# Variants of a minibinder against a stress responsive alpha-beta barrel domain protein

The target was a stress responsive alpha-beta barrel domain protein from Gammaproteobacteria.

Target sequence: MIKGAVKRNMILHIVLFTFKKPYNWSSPVALEAEEITRNHPLHISEIRGWVCGRNVADRAVAADFVVLGMFDSQQDVAAYLVHDNHQVGVEKWKAIAEWNVVDIDLNSDLSHAYGLLQSLGIK

Starting binder sequence: NNSDEEKEEKREIIENLILAIAVLMEKRGASEELLQRFRDVVEKYGKESLDDIIQGLIQIIIDVLQQQ

In silico complex, binder last:
Amino acid sequence: MIKGAVKRNMILHIVLFTFKKPYNWSSPVALEAEEITRNHPLHISEIRGWVCGRNVADRAVAADFVVLGMFDSQQDVAAYLVHDNHQVGVEKWKAIAEWNVVDIDLNSDLSHAYGLLQSLGIK
Amino acid sequence: NNSDEEKEEKREIIENLILAIAVLMEKRGASEELLQRFRDVVEKYGKESLDDIIQGLIQIIIDVLQQQ
């Protein structure tokens, strides 16, 4: 028996980090910030999915690091944001980078998203 | 068995990333080049390593969010 409907994470929380000069991936403090961020799921139970990656593109686009977190609700995102372990990461990143946040409700625009996927031949 | 669970987790990540990218492109728009790159990465899903697909989708997300 399948347990209820197929679950999808409801909120995708995306953060794009851009180093302030002169910091880069050779900076020890950048490696420390990355490690703390990659380990957030070990400490923060609200995180249902977690992907981090460095930008590998060699172009003038500003972002250096992306974090994608999946959460059940905006309330769970809020709990994550104030969590002590998250705040340690915020303090490390604040010193070396700026960031932009995008939260996406994966269920709110599904029909339009599926329409785009269909128009691209993606199924 | 652990390898099978790891692969299933990666497939779930990929499918959620594909949906997220589609939502982002609807909200922000996307150039024809970026749409084609997205299509190309998704066509490789099931044909190439899951790690390669995930990395390609991550790069698409960065580019959607950084497009001018």

Every structure described here, like every gain, loss or tie, was computed rather than measured.

Variant 1. The pair p.Leu35Met and p.Glu43Lys, both in binder helix 2, ranked level with the starting design, which remained the running best. Methionine lay against target Leu120 just as leucine had, and position 43 made no lasting contact with the target as either an acid or a base. One flexible hydrophobic side chain apparently stood in for another, while the reversed charge had no partner to act on.

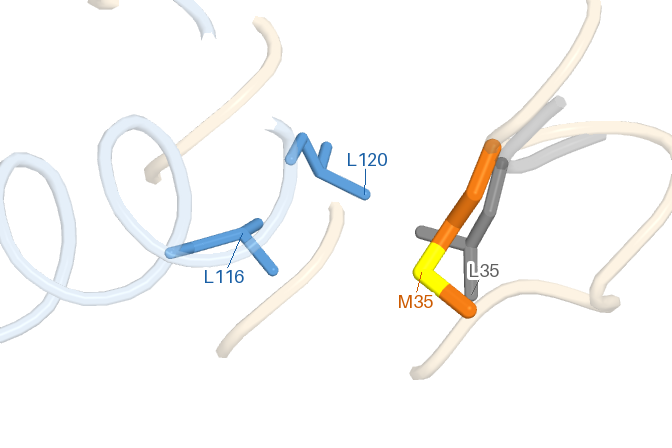
The site of p.Leu35Met, with the old side chain in gray, the new one in orange, and target Leu116 and Leu120 in blue. In every panel, a dashed line is a polar contact in that particular model; the description keeps to bonds found in a majority of the models.

Variant 2. Combining p.Arg28Val in helix 1 with p.Ile54Arg in helix 3 was disfavored by the calculation. Binder Arg28 had only grazed target Val102, and binder Ile54 had only grazed target Val51, yet the variant could not be placed reliably on the target. A charged arginine may have been unwelcome beside the nonpolar Val51, but neither mutation was tried alone, and such light contacts explained little.

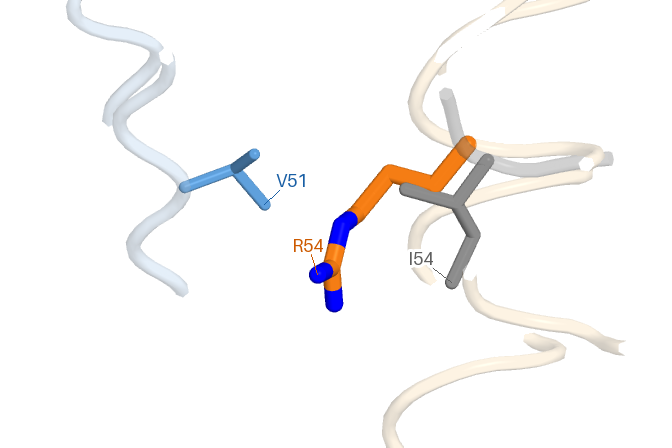
The p.Ile54Arg mutation, shown with target Val51.

Variant 3. With p.Leu19Glu in helix 1, the design ranked higher and became the running best. The leucine had rested against target Leu110 and Tyr114. Glutamate kept the Leu110 contact, gave up Tyr114 and formed a salt bridge with target Lys7, so it probably benefited from offering both a short nonpolar stem and a charged tip. Contacts also shifted elsewhere: binder Ile18 moved from target Leu117 to Ile122, and binder Val23 and Leu65 gained target Leu110 and Val102, respectively. Binder Ala22 lost target Ala113, and binder Glu26 lost its packing with target Leu116. The salt bridge may therefore have been only part of the explanation.

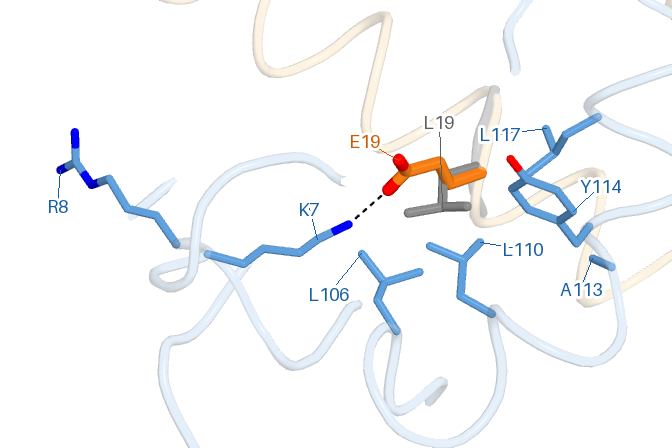
The p.Leu19Glu mutation among target residues including Lys7, Leu110 and Tyr114.

Variant 4. Together, p.Glu19Asp and p.Val23Ile, a turn apart on helix 1, were computed to be favorable, and both passed into the running best. The shorter aspartate still touched target Leu110 but no longer bridged to Lys7. Isoleucine kept the valine's contacts with target Ile104, Asp109 and Leu110 and also reached Leu106. Its extra carbon may have filled this largely hydrophobic patch well enough to outweigh the lost salt bridge, although the gain could be assigned only to the pair.

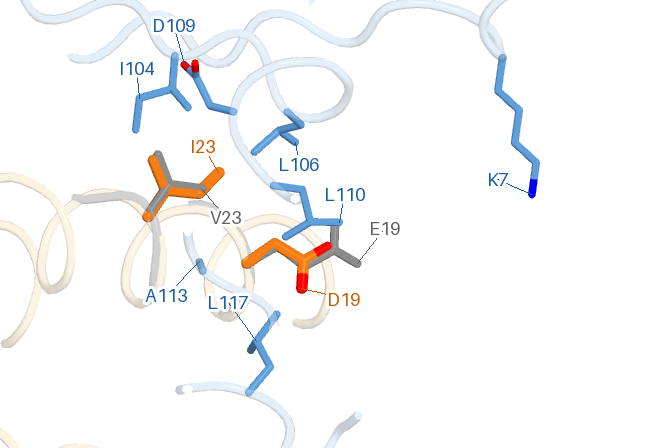
The p.Val23Ile and p.Glu19Asp mutations, with target Lys7, Ile104, Leu106, Asp109 and Leu110.

Variant 5. The helix 1 mutation p.Leu24Ala ranked far lower than the running best. Leu24 had leaned on Ile104 in a target strand, and with alanine there the calculation found no dependable binding arrangement. A lone methyl group presumably could not span the gap between helix and sheet, suggesting that this modest-looking contact helped seat the binder.

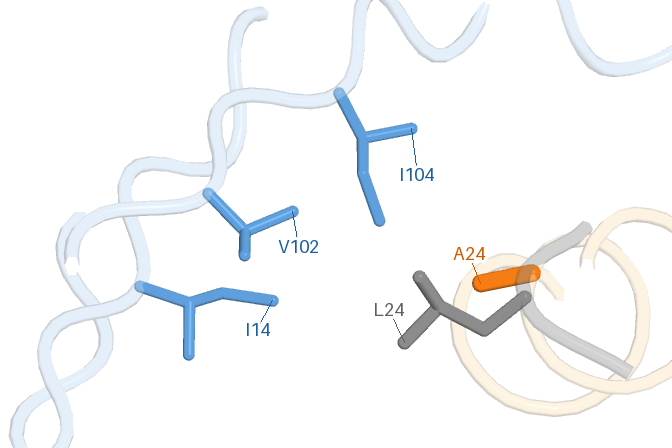
The p.Leu24Ala variant overlaid on the earlier design's pose, near target Ile14, Val102 and Ile104.

Variant 6. In helix 3, p.Ile58Lys was strongly favored by the calculation and was carried forward. Isoleucine had contacted target Val51 and Val66. Lysine retained both, extended to Leu68 and donated a hydrogen bond to the backbone of target Arg54. Its methylene chain seemed to serve as a hydrophobic surface across the sheet while its amino group found a polar partner. In helix 1, binder Ile13 shifted from target Val51 to Gly49, and binder Leu17 gained target Leu12 and Leu68, which may have added to the benefit.

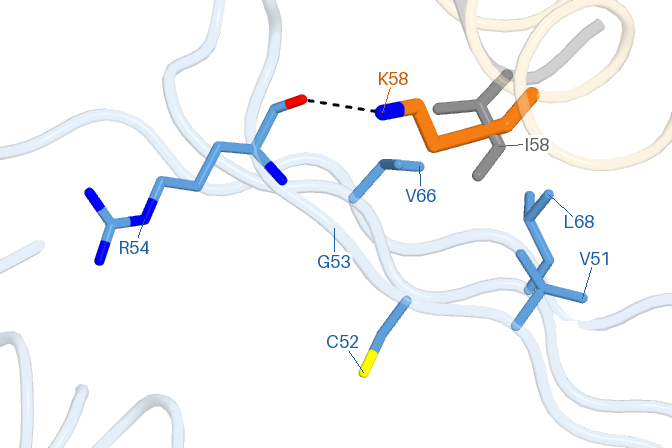
The p.Ile58Lys mutation beside target Val51, Arg54, Val66 and Leu68.

Variant 7. The mutation p.Val42Met, in helix 2, was computed to be highly unfavorable, so valine stayed. Both side chains met target Ile122, in the loop near the end of the chain, and the contacts did not account for the drop. The longer, more flexible methionine may simply have fitted less well than the compact valine.

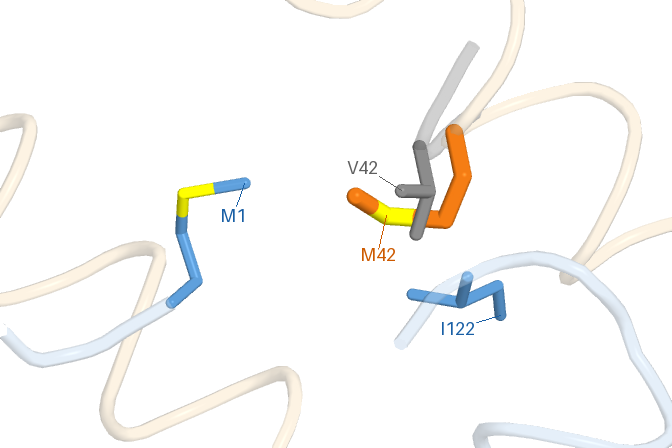
The p.Val42Met mutation, shown with target Met1 and Ile122.

Variant 8. Restoring the starting residue with p.Asp19Leu left the ranking essentially unchanged, and the running best kept aspartate. Either residue lay against target Leu110, and binder Glu26 settled onto target His112 in the variant. Neither aspartate nor leucine made the Lys7 salt bridge seen with glutamate, which may be why they tied here although glutamate had outranked leucine in an earlier background. Negative charge alone seemed to bring little at this position.

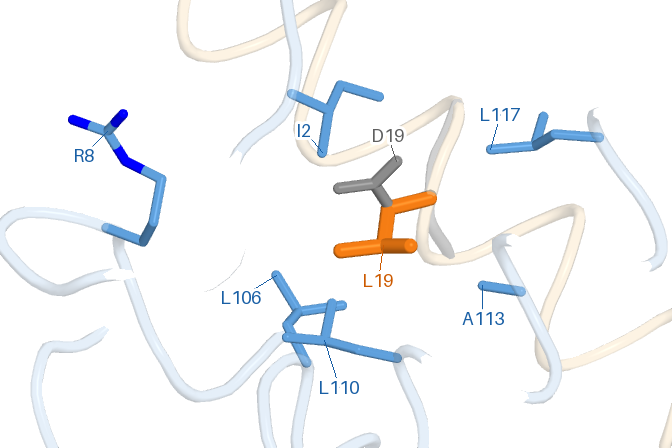
The p.Asp19Leu mutation among target residues including Arg8, Leu106 and Leu110.

Variant 9. With p.Asp63Thr in helix 3, the design ranked much lower. Asp63 had formed a salt bridge with Arg59 in a target loop, and the threonine variant had no well-defined position on the target. A neutral hydroxyl cannot replace a carboxylate opposite arginine, and a beta-branched residue is also a mediocre helix former. The lost charge pair was the more direct of these possible explanations.

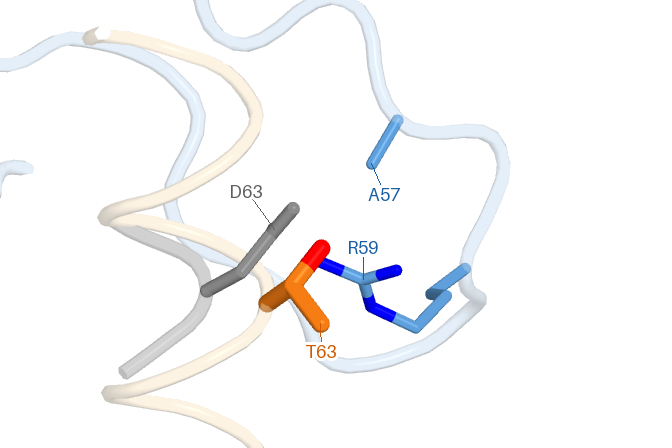
The p.Asp63Thr variant superimposed on the earlier design's pose, with target Ala57 and Arg59.

Variant 10. The helix 1 pair p.Asn16Phe and p.Glu26Leu was heavily disfavored. Asn16 had hydrogen-bonded to target Arg8 while touching Met70 and Leu106. Phenylalanine kept that packing and spread along target Asn9 through Leu12, but could not make the hydrogen bond. Glu26 had only brushed target His112 and Leu116, whereas leucine sat against His112 and Ala113. Broader packing thus came with a poorer prediction. Loss of the polar link or crowding by the ring may have contributed, but the two mutations were not separated.

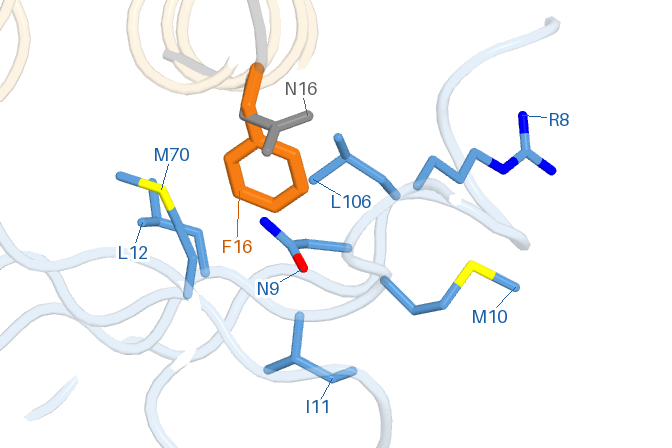
The p.Asn16Phe mutation, with target Arg8 through Leu12, Met70 and Leu106.

Variant 11. On its own, p.Phe38Leu in helix 2 was computed to be about neutral, and the running best retained phenylalanine. The ring had covered target Leu120 and Ile122, while leucine reached only Leu120. Neither aromatic character nor the Ile122 contact appeared essential here, perhaps because binder Val42 also covered that target residue.

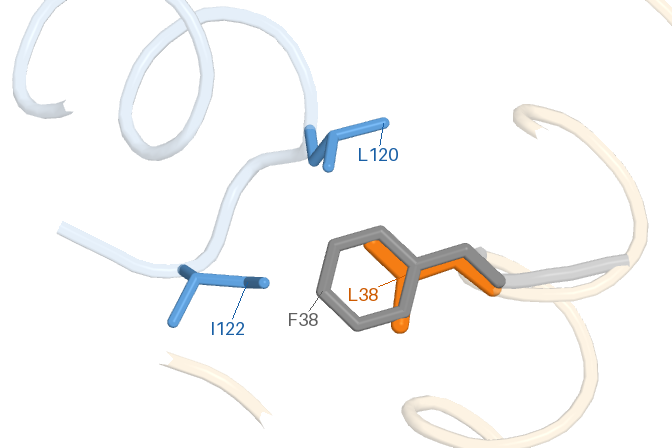
The p.Phe38Leu mutation next to target Leu120 and Ile122.

Variant 12. The mutation p.Lys58Asn ranked lower than the running best. Asparagine held on to target Val66 but lost Val51, Leu68 and the hydrogen bond to the Arg54 backbone. Binder Ile13 regained target Val51, and binder Leu17 lost target Leu12. Polarity alone was evidently insufficient, and asparagine was probably too short to lie across the hydrophobic strands and reach the backbone beyond them.

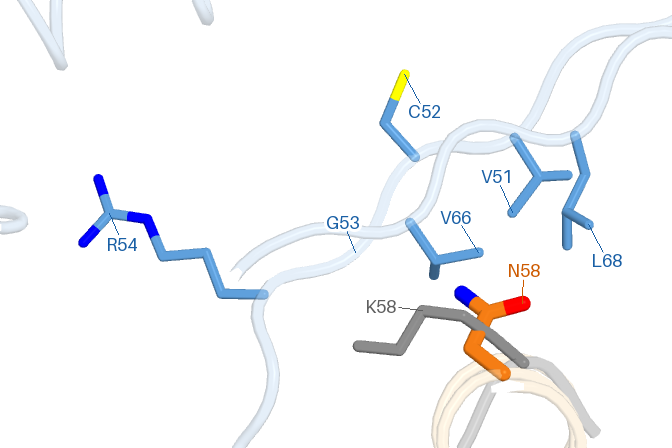
The p.Lys58Asn mutation, shown with target Val51, Arg54, Val66 and Leu68.

Variant 13. Pairing p.Phe38Leu with p.Lys58Phe was computed to be very unfavorable. Leu38 again touched only target Leu120. Phe58 spread over target Val51, Cys52, Gly53, Val66 and Leu68 but had no donor for the Arg54 backbone. Binder Ile13 moved back from target Gly49 to Val51, and binder Leu17 lost target Leu12 and Met70. Since p.Phe38Leu alone had been neutral, the ring at position 58 was the likely cause, perhaps by both removing the hydrogen bond and unsettling the packing of helix 1.

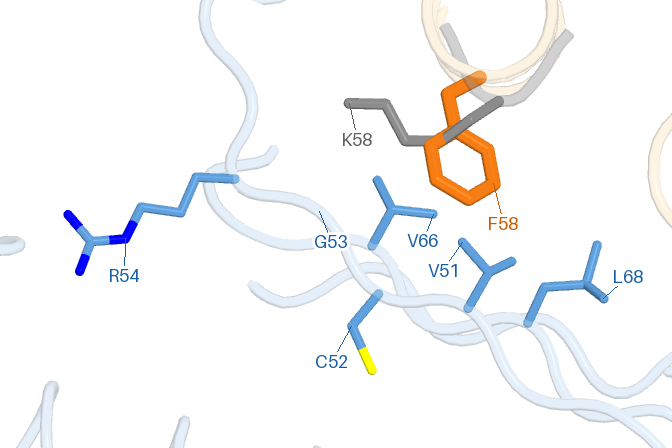
The p.Lys58Phe mutation beside target Val51 through Arg54, Val66 and Leu68.

Variant 14. The double reversion p.Ile23Val and p.Lys58Ile ranked far below the running best. Valine gave up target Leu106, while Ile58 contacted target Val51, Gly53 and Val66 without reaching Leu68 or bonding to Arg54. Binder Ile13, Leu17 and Ile54 also lost target Gly49, Leu12 and Val51, respectively. The result mirrored variant 6, so removing the lysine could have accounted for much of the drop, and the share due to position 23 remained unresolved.

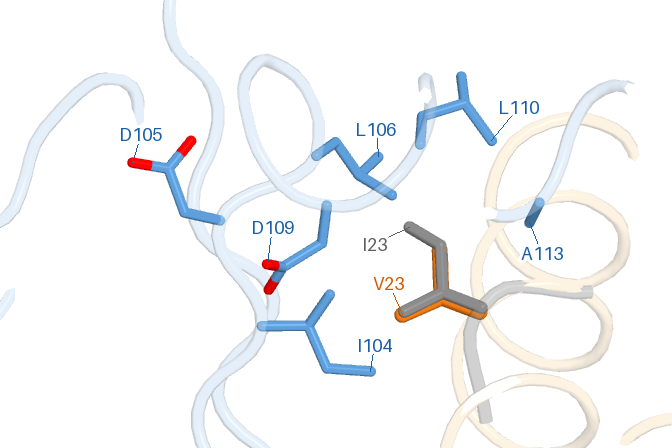
The p.Ile23Val mutation among target residues including Ile104, Leu106, Asp109 and Leu110.

Variant 15. Near the end of helix 3, p.Ile62Gln with p.Gln66Trp was strongly disfavored by the calculation. Ile62 had nestled against target Asn55 and Val66, and Gln66 had lain on target Ala62 and Ala63, hydrogen-bonding to the Ala63 backbone. No trustworthy complex emerged for the variant. A polar amide may have suited Val66 poorly, or the bulky indole may have been too much for the loop, but neither could be blamed individually.

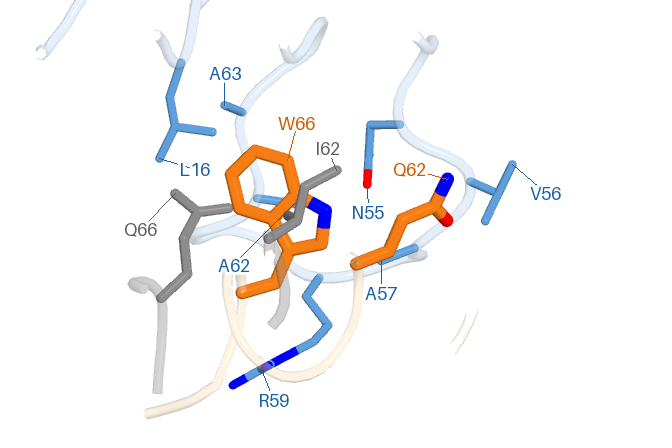
The p.Gln66Trp and p.Ile62Gln mutations, with target residues including Asn55, Ala62 and Ala63.

Variant 16. Introducing p.Ala22Val into helix 1 sent the design far down the ranking. Alanine had sat against Leu117 in a target helix, and with valine the binder's placement became uncertain. Closely packed helices often leave room for only a small residue, so the branched side chain may have pushed them apart. Valine's weaker preference for helices could also have mattered.

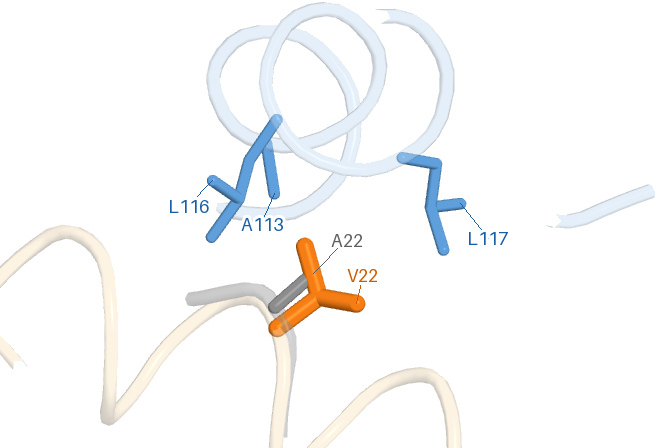
The p.Ala22Val mutation, shown with target Ala113, Leu116 and Leu117.

Variant 17. The helix 3 mutation p.Gln59Trp was computed to be highly unfavorable, leaving the running best as it was. Gln59 had hydrogen-bonded to target Asn55 and the backbone of Val56, and had also rested against Val56. The tryptophan variant could not be positioned with confidence. An amide can both donate and accept hydrogen bonds, and the large, rigid indole probably could not reproduce that fit to the loop.

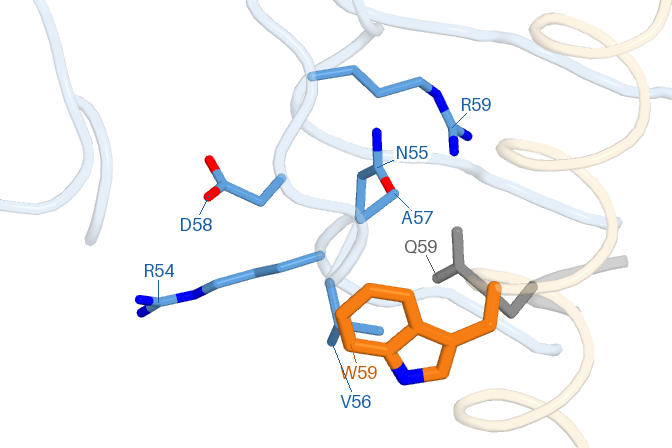
The p.Gln59Trp variant overlaid on the earlier design's pose, alongside target Arg54 through Arg59.

The best design overall was variant 6, which carried p.Leu19Asp, p.Val23Ile and p.Ile58Lys relative to the start. It ranked far higher than the starting design, and its interface was predicted with confidence.

Final binder sequence: NNSDEEKEEKREIIENLIDAIAILMEKRGASEELLQRFRDVVEKYGKESLDDIIQGLKQIIIDVLQQQ

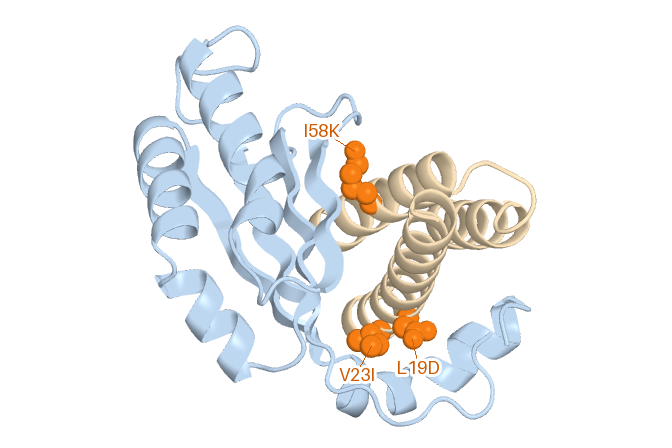
The whole final complex, with the target in pale blue, the binder in pale orange and the side chains that differ from the start as orange spheres.

Taken together, the predictions favored a binder that covered the target's hydrophobic strands and helical segment with well-sized side chains and made specific polar contacts around them. The clearest preference was at binder position 58, where lysine combined packing on target Val51, Val66 and Leu68 with a hydrogen bond to the Arg54 backbone. Designs with isoleucine, asparagine or phenylalanine there all ranked lower. Further along helix 3, the calculation favored keeping the amide of Gln59 against target Asn55 and Val56, and the acid of Asp63 opposite target Arg59. Binder Ile62 and Gln66 were supported as a pair.

On helix 1, the predictions favored a small residue at position 22 facing target Leu117 and a full-sized leucine at position 24 against target Ile104. Binder Ile23, reaching target Leu106, and binder Asn16, bonding to target Arg8, also belonged to the preferred set, though only on the evidence of paired mutations. Position 19 accepted either an acid or leucine. On helix 2, positions 35 and 38 tolerated the other hydrophobic residues tried against target Leu120, whereas position 42 preferred valine to methionine. The changes to avoid, by these predictions, were adding bulk at positions 22, 42 or 59, trimming Leu24, and giving up the polar contacts of helix 3, even in exchange for broader hydrophobic packing.